Client: My target is a dienelactone hydrolase domain-containing protein from a flowering plant: MASPQCCANPPTLNPAGGEGKVVDSFGGIKSYVAGAAESKAAVILVSDVFGFEAPNLRKIADKVASSGYFVVVPDFLHGDPLVLESTEKPFPVWIKEHGPDKAFEEAKPVIAALKEKGASTVGAVGYCWGAKVVAELAKAHEIQAAVMCHPSFVTVDDIKEVKCPIAILGAEIDRMSPPEVVKQFEQVLSSKSGIGHFVKIFPGVEHGWTVRYKSDDAHAVKSAEEALADMIDWFNKNLKAIGGACDPAPATSSV

The starting design is a nanobody, numbered sequentially along its chain: QVQLQESGGGLEQPGGSLRLSCATSGVAFRGLDLGWYRQAPGKQRELVATFVLGDFIAYADFVEGRFTISRDNAKNTVYLQMNGLRPEDTAVYYCHAALYSPRGSDAEEYWGQGTQVTVSS

How does it sit?

Consultant: The structures and outcomes here are all computed, with no experimental check. In CDR2, Val52, Leu53, Phe56 and Ala58 cover a hydrophobic patch formed by the target's Val49, Phe50, Leu84, Phe91 and Phe153. From CDR3, Tyr100 lies against the target's Phe91, Ile95 and Phe153, while Ala98, Ala107 and Glu109 gather around its Pro92. The binder's Arg30, Arg71 and Asn73 meet the target's Arg175. This design is our first baseline.

Client: What about swapping Gly54 to Pro in CDR2 and Ser101 to Asn in CDR3?

Consultant: Predicted affinity decreases sharply. Gly54 originally grazes the target's Arg175 and Met176, and Ser101 its Phe153, but this candidate has no reliable placement. Proline may restrict a turn that needs flexibility, though the paired swaps cannot be separated.

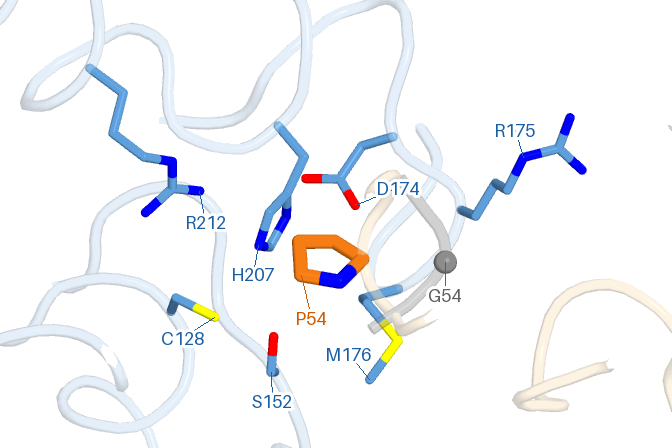
Gly54 to Pro, overlaid on the earlier pose near target Arg175 and Met176, with the old side chain gray, the new orange and target residues blue. The close-ups each come from a single predicted structure, whose polar contacts are dashed; the discussion ignores those that don't recur across predictions.

Client: And Tyr100 to Asp?

Consultant: That is expected to be a much weaker binder. The tyrosine's contacts with the target's Phe91, Ile95 and Phe153 give way to an uncertain pose. A short, charged side chain probably suits that oily surface poorly.

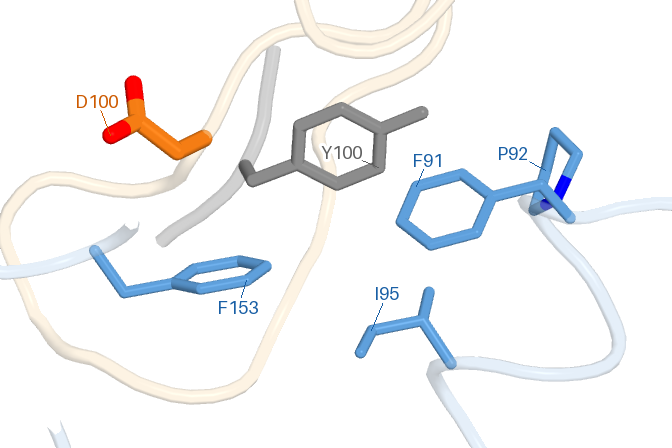
Tyr100 to Asp, with target Phe91, Ile95 and Phe153.

Client: Further along CDR3, what does Asp106 to Val do?

Consultant: Predicted affinity is lower. The aspartate lightly touches the target's Lys96, whereas valine leans on its Pro92, which the binder's Glu109 no longer reaches. Giving up a negative charge near a lysine may be the cost.

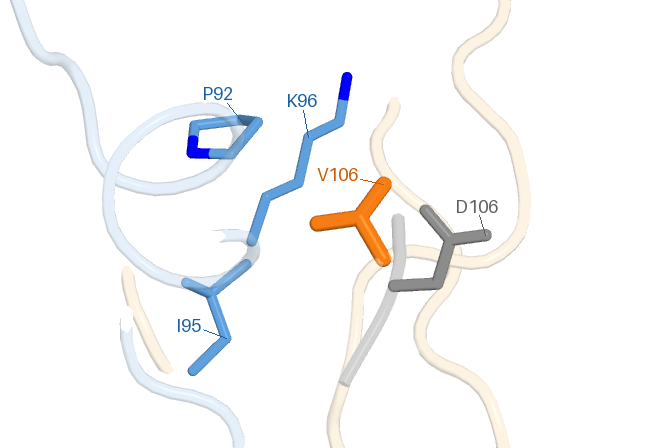
Asp106 to Val, with target Pro92, Ile95 and Lys96.

Client: Suppose we swap Gly54 to Arg?

Consultant: Predicted affinity falls far below the baseline's. Where glycine skims the target's Arg175 and Met176, arginine leaves the nanobody without a dependable pose. There may be little room for a side chain here, and another positive charge near Arg175 could add repulsion.

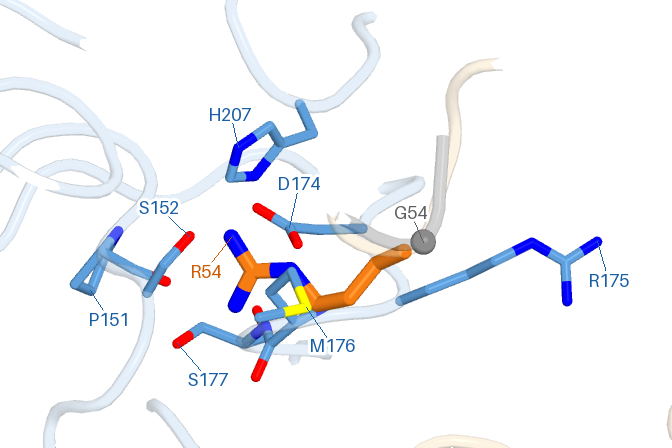
Gly54 to Arg, overlaid on the earlier pose near target Asp174, Arg175 and Met176.

Client: How about Gly104 to Leu in CDR3?

Consultant: It is expected to be a weaker binder. Glycine brushes the target's Ile95, Gly99, Pro100 and Phe153, but leucine finds no lasting partner. The binder's Arg103 loses its salt bridge to target Asp101, while its Asp55 gains a hydrogen bond to the target's Arg175 backbone. The loop may need glycine to lie close.

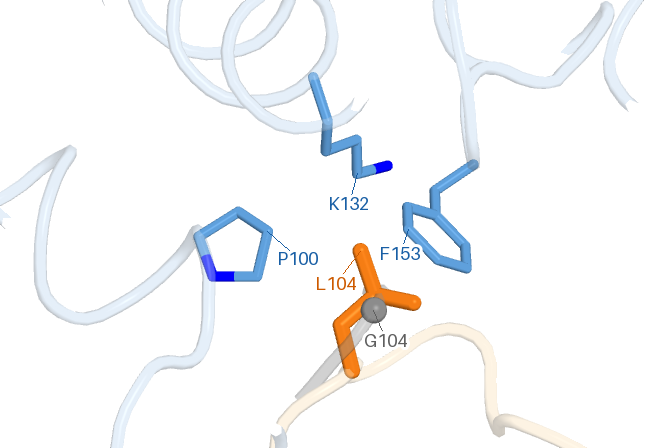
Gly104 to Leu, with target Pro100, Lys132 and Phe153.

Client: What happens with Tyr100 to Gly?

Consultant: Predicted affinity decreases greatly. With no ring to rest on the target's Phe91, Ile95 and Phe153, no convincing pose emerges. Since glycine adds no charge, losing the ring itself appears to matter.

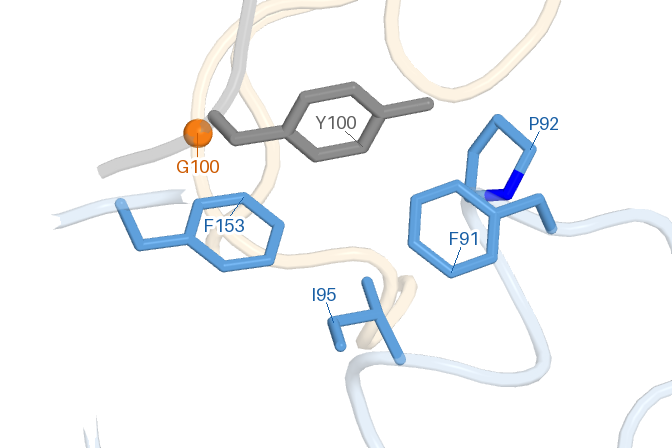
Tyr100 to Gly, overlaid on the earlier pose near target Phe91, Ile95 and Phe153.

Client: And Tyr59 to Phe in CDR2?

Consultant: Predicted affinity is essentially unchanged. Either ring makes only glancing contact with the target's Glu85, so the hydroxyl seems to contribute little. We keep the starting design.

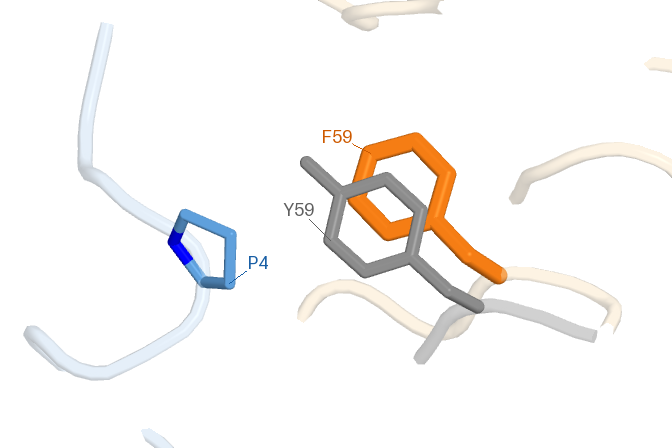
Tyr59 to Phe, with target Pro4.

Client: In the same loop, what about Phe56 to Leu?

Consultant: This candidate is expected to be a stronger binder and becomes the baseline. Leucine keeps phenylalanine's contacts with the target's Phe50 and Leu84 but drops the one with Arg212. A smaller hydrophobic side chain may fit more comfortably. The binder's Arg103 also loses its salt bridge to target Asp101, suggesting that pairing is dispensable.

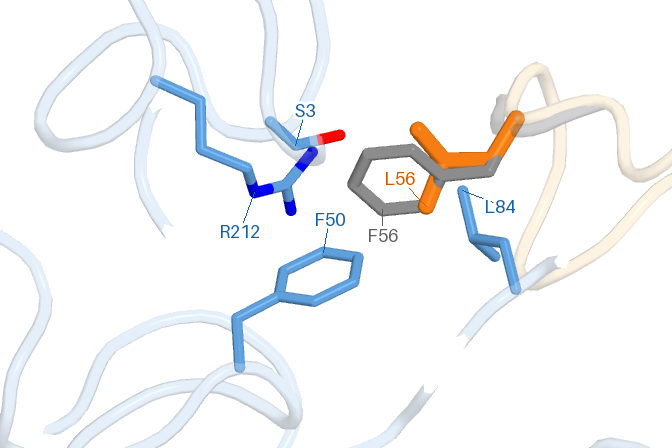
Phe56 to Leu, with target Phe50, Leu84 and Arg212.

Client: What if we combine Leu53 to Asn with Tyr59 to Ser?

Consultant: Predicted affinity is far lower, and the nanobody docks differently. Leu53 normally nestles among the target's Val49, Phe91, Phe153 and Met176; asparagine instead touches its Ala37 and hydrogen-bonds to its Gly35 backbone. Position 59 leaves target Glu85 to hydrogen-bond with Asp24. Losing a hydrophobic anchor is a plausible cause, but neither swap is isolated.

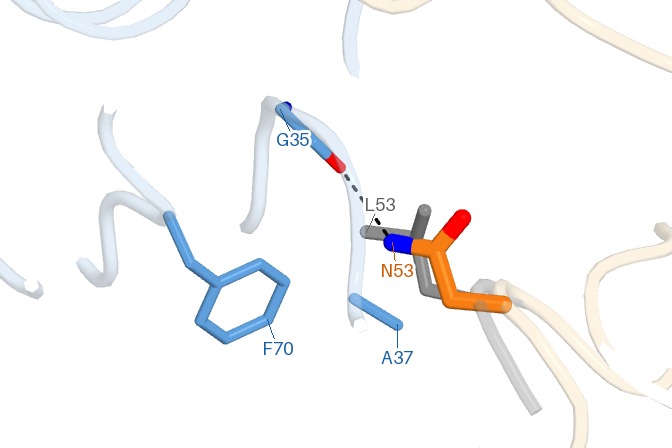
Leu53 to Asn, with the old binder overlaid on the new pose near target Gly35, Ala37 and Phe70.

Client: And Gly54 to Pro by itself?

Consultant: Predicted affinity decreases steeply. Proline goes beyond glycine's light touch, contacting the target's Met176 and His207 and forming a backbone hydrogen bond with its Arg175. The binder's Leu56 also reaches target Ala8, but its Pro102 loses a backbone hydrogen bond to target Lys132. Together with the arginine result, this suggests the site needs glycine's small size or flexibility.

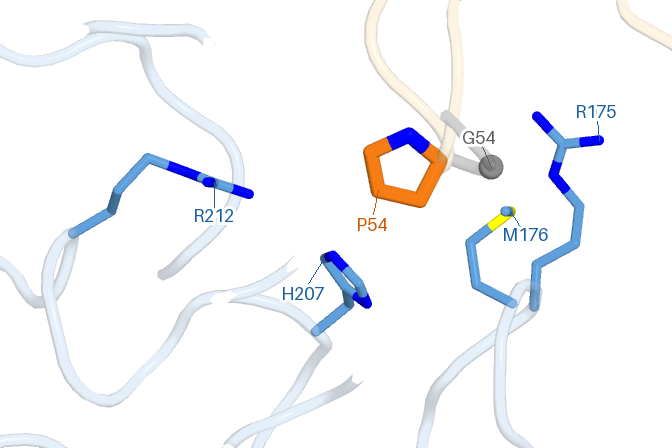
Gly54 to Pro, with target Arg175, Met176 and His207.

Client: How do Ala28 to Pro in CDR1 and Glu109 to Arg in CDR3 fare?

Consultant: Predicted affinity increases, so both swaps join Leu56 in the baseline. Position 28 has no consistent target contact before or after, and arginine rests on the target's Pro92 as glutamate does. The binder's Leu53 gains contact with target Cys128. Proline might stiffen CDR1, but the contacts do not show which swap helps.

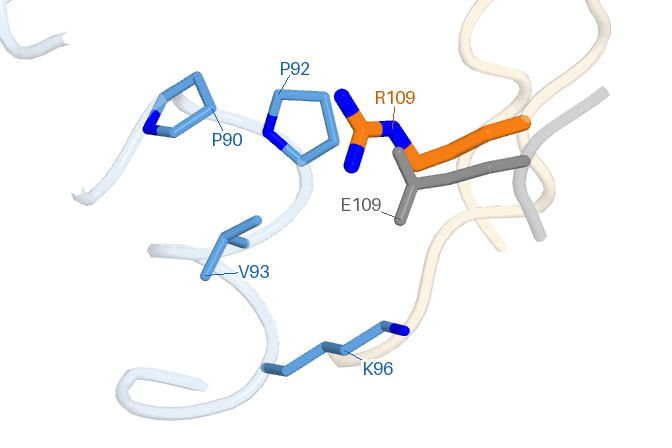
Glu109 to Arg, with target Pro90, Pro92, Val93 and Lys96.

Client: What about Asp33 to Trp in CDR1, with Asp106 to Ala?

Consultant: That pair is expected to give a much weaker binder. Tryptophan presses against the target's Phe91, which Asp33 only grazes, and the binder's Tyr100 loses that contact, perhaps crowded out. Ala106 still touches target Lys96 but cannot make the salt bridge that Asp106 has in this baseline. The binder's Pro102 also loses its bond to target Lys132. Either swap could be responsible.

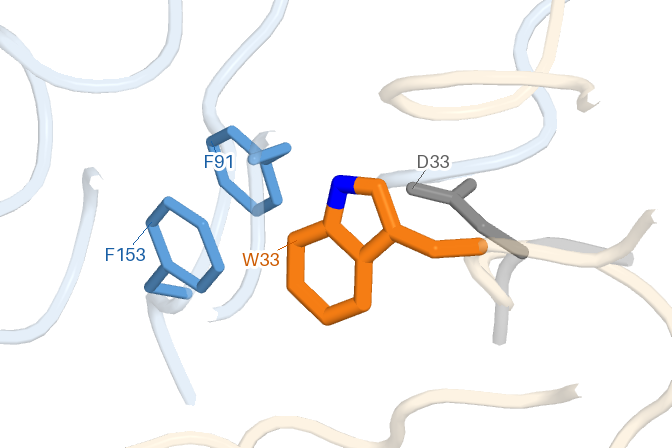
Asp33 to Trp, with target Phe91 and Phe153.

Client: And Ala98 to Trp in CDR3?

Consultant: Predicted affinity is much lower. Both side chains touch the target's Pro92, but with tryptophan the binder's Tyr100 comes off target Ile95 and Phe153, and its Leu53 off Cys128. New contacts with the target's Arg175, Pro178 and His207 do not compensate. The bulk probably pries the hydrophobic center apart.

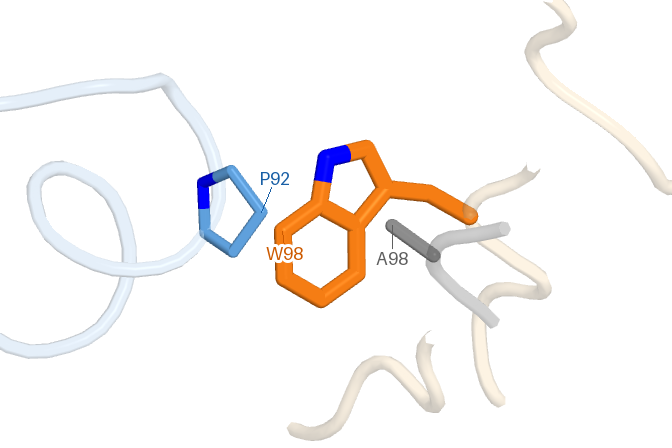
Ala98 to Trp, with target Pro92.

Client: What does Tyr100 to Ala give?

Consultant: A large decrease in predicted affinity. Tyrosine here spans the target's Phe91, Pro92, Ile95 and Phe153, and with alanine the placement becomes unreliable. A methyl group, though nonpolar, is presumably too small to cover that surface.

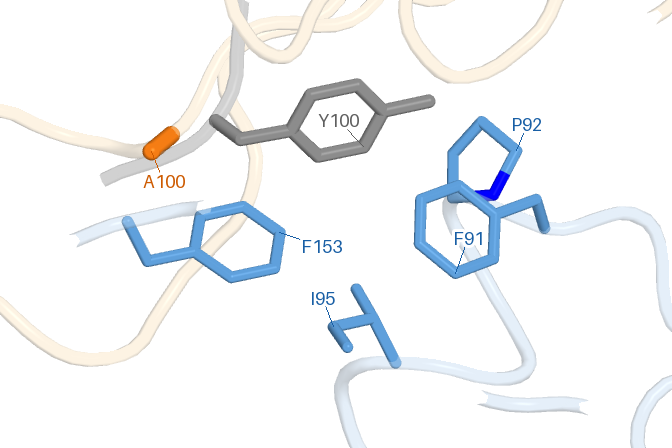
Tyr100 to Ala, overlaid on the earlier pose near target Phe91, Pro92, Ile95 and Phe153.

Client: How about Arg109 to Trp?

Consultant: It is expected to be a weaker binder. Tryptophan keeps arginine's contact with the target's Pro92 and adds Pro90, while the binder's Phe29 and Arg30 gain contacts with target Arg175 and Pro178, respectively. These additions do not explain the decline.

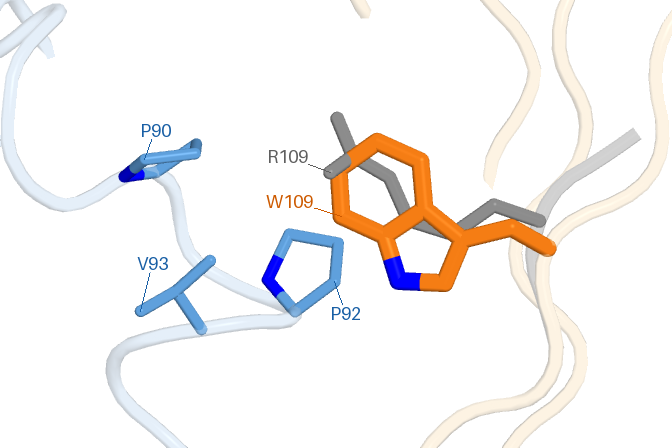
Arg109 to Trp, with target Pro90, Pro92 and Val93.

Client: And Asp33 to Thr together with Tyr100 to Phe?

Consultant: Predicted affinity decreases. Threonine settles against the target's Phe91 and Pro92, where aspartate only skims Phe91. Phenylalanine keeps target Phe153 and gains Thr155, but abandons Phe91, Pro92 and Ile95. The binder's Leu32 moves onto target Phe91 and Phe153, and its Pro102 loses the bond to Lys132. The shifted ring may be costly, but with both swaps present we cannot blame the missing hydroxyl.

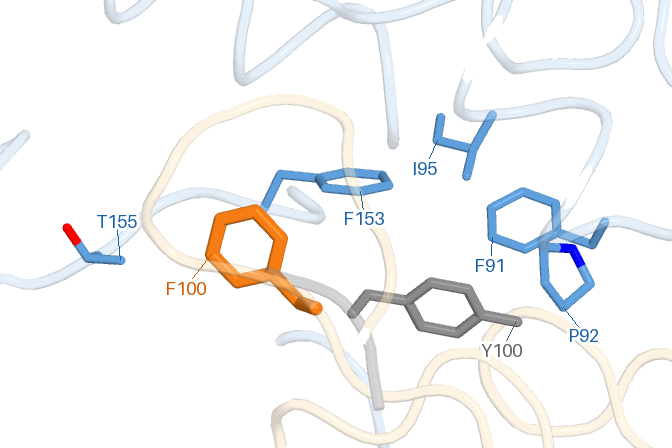
Tyr100 to Phe, with target Phe91, Pro92, Ile95, Phe153 and Thr155.

Client: What about Gly31 to Lys in CDR1?

Consultant: Predicted affinity is higher, making this the baseline. Glycine grazes the target's Arg175, while lysine has no persistent target contact. However, the binder's Phe29 and Arg30 gain backbone hydrogen bonds to Arg175, and Arg30 also lies against it. The benefit is probably indirect, through the loop's shape.

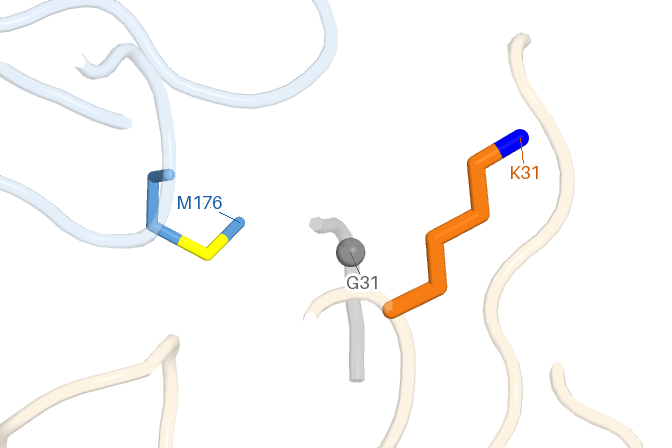
Gly31 to Lys, with target Met176.

Client: Which design comes out best overall?

Consultant: That one, carrying Ala28 to Pro, Gly31 to Lys, Phe56 to Leu and Glu109 to Arg. It is expected to be a much stronger binder than the starting design, and its interface is modelled with confidence.

Its sequence is: QVQLQESGGGLEQPGGSLRLSCATSGVPFRKLDLGWYRQAPGKQRELVATFVLGDLIAYADFVEGRFTISRDNAKNTVYLQMNGLRPEDTAVYYCHAALYSPRGSDAERYWGQGTQVTVSS

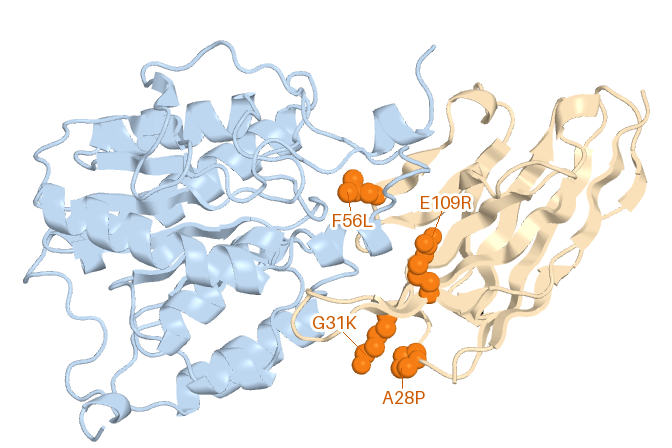
The final complex, with the target pale blue, the binder pale orange and side chains that differ from the start as orange spheres.

Client: So what does this target want from a binder?

Consultant: The predictions favor hydrophobic side chains of fitting size at the center: Tyr100 across the target's Phe91, Pro92, Ile95 and Phe153, Leu53 against its Val49, Phe91 and Phe153, and Leu56 against its Phe50 and Leu84. Around these, they favor glycine at binder positions 54 and 104, a small residue at 98, aspartate at 106 near target Lys96, and a CDR1 backbone that hydrogen-bonds to target Arg175. Arginine is preferred to tryptophan at 109, while 59 tolerates tyrosine or phenylalanine.

They argue against small or acidic residues at 100, probably against polar ones at 53, and against bulk that displaces Tyr100. Extra contacts alone do not reliably raise predicted affinity, especially when the hydrophobic center shifts to make them.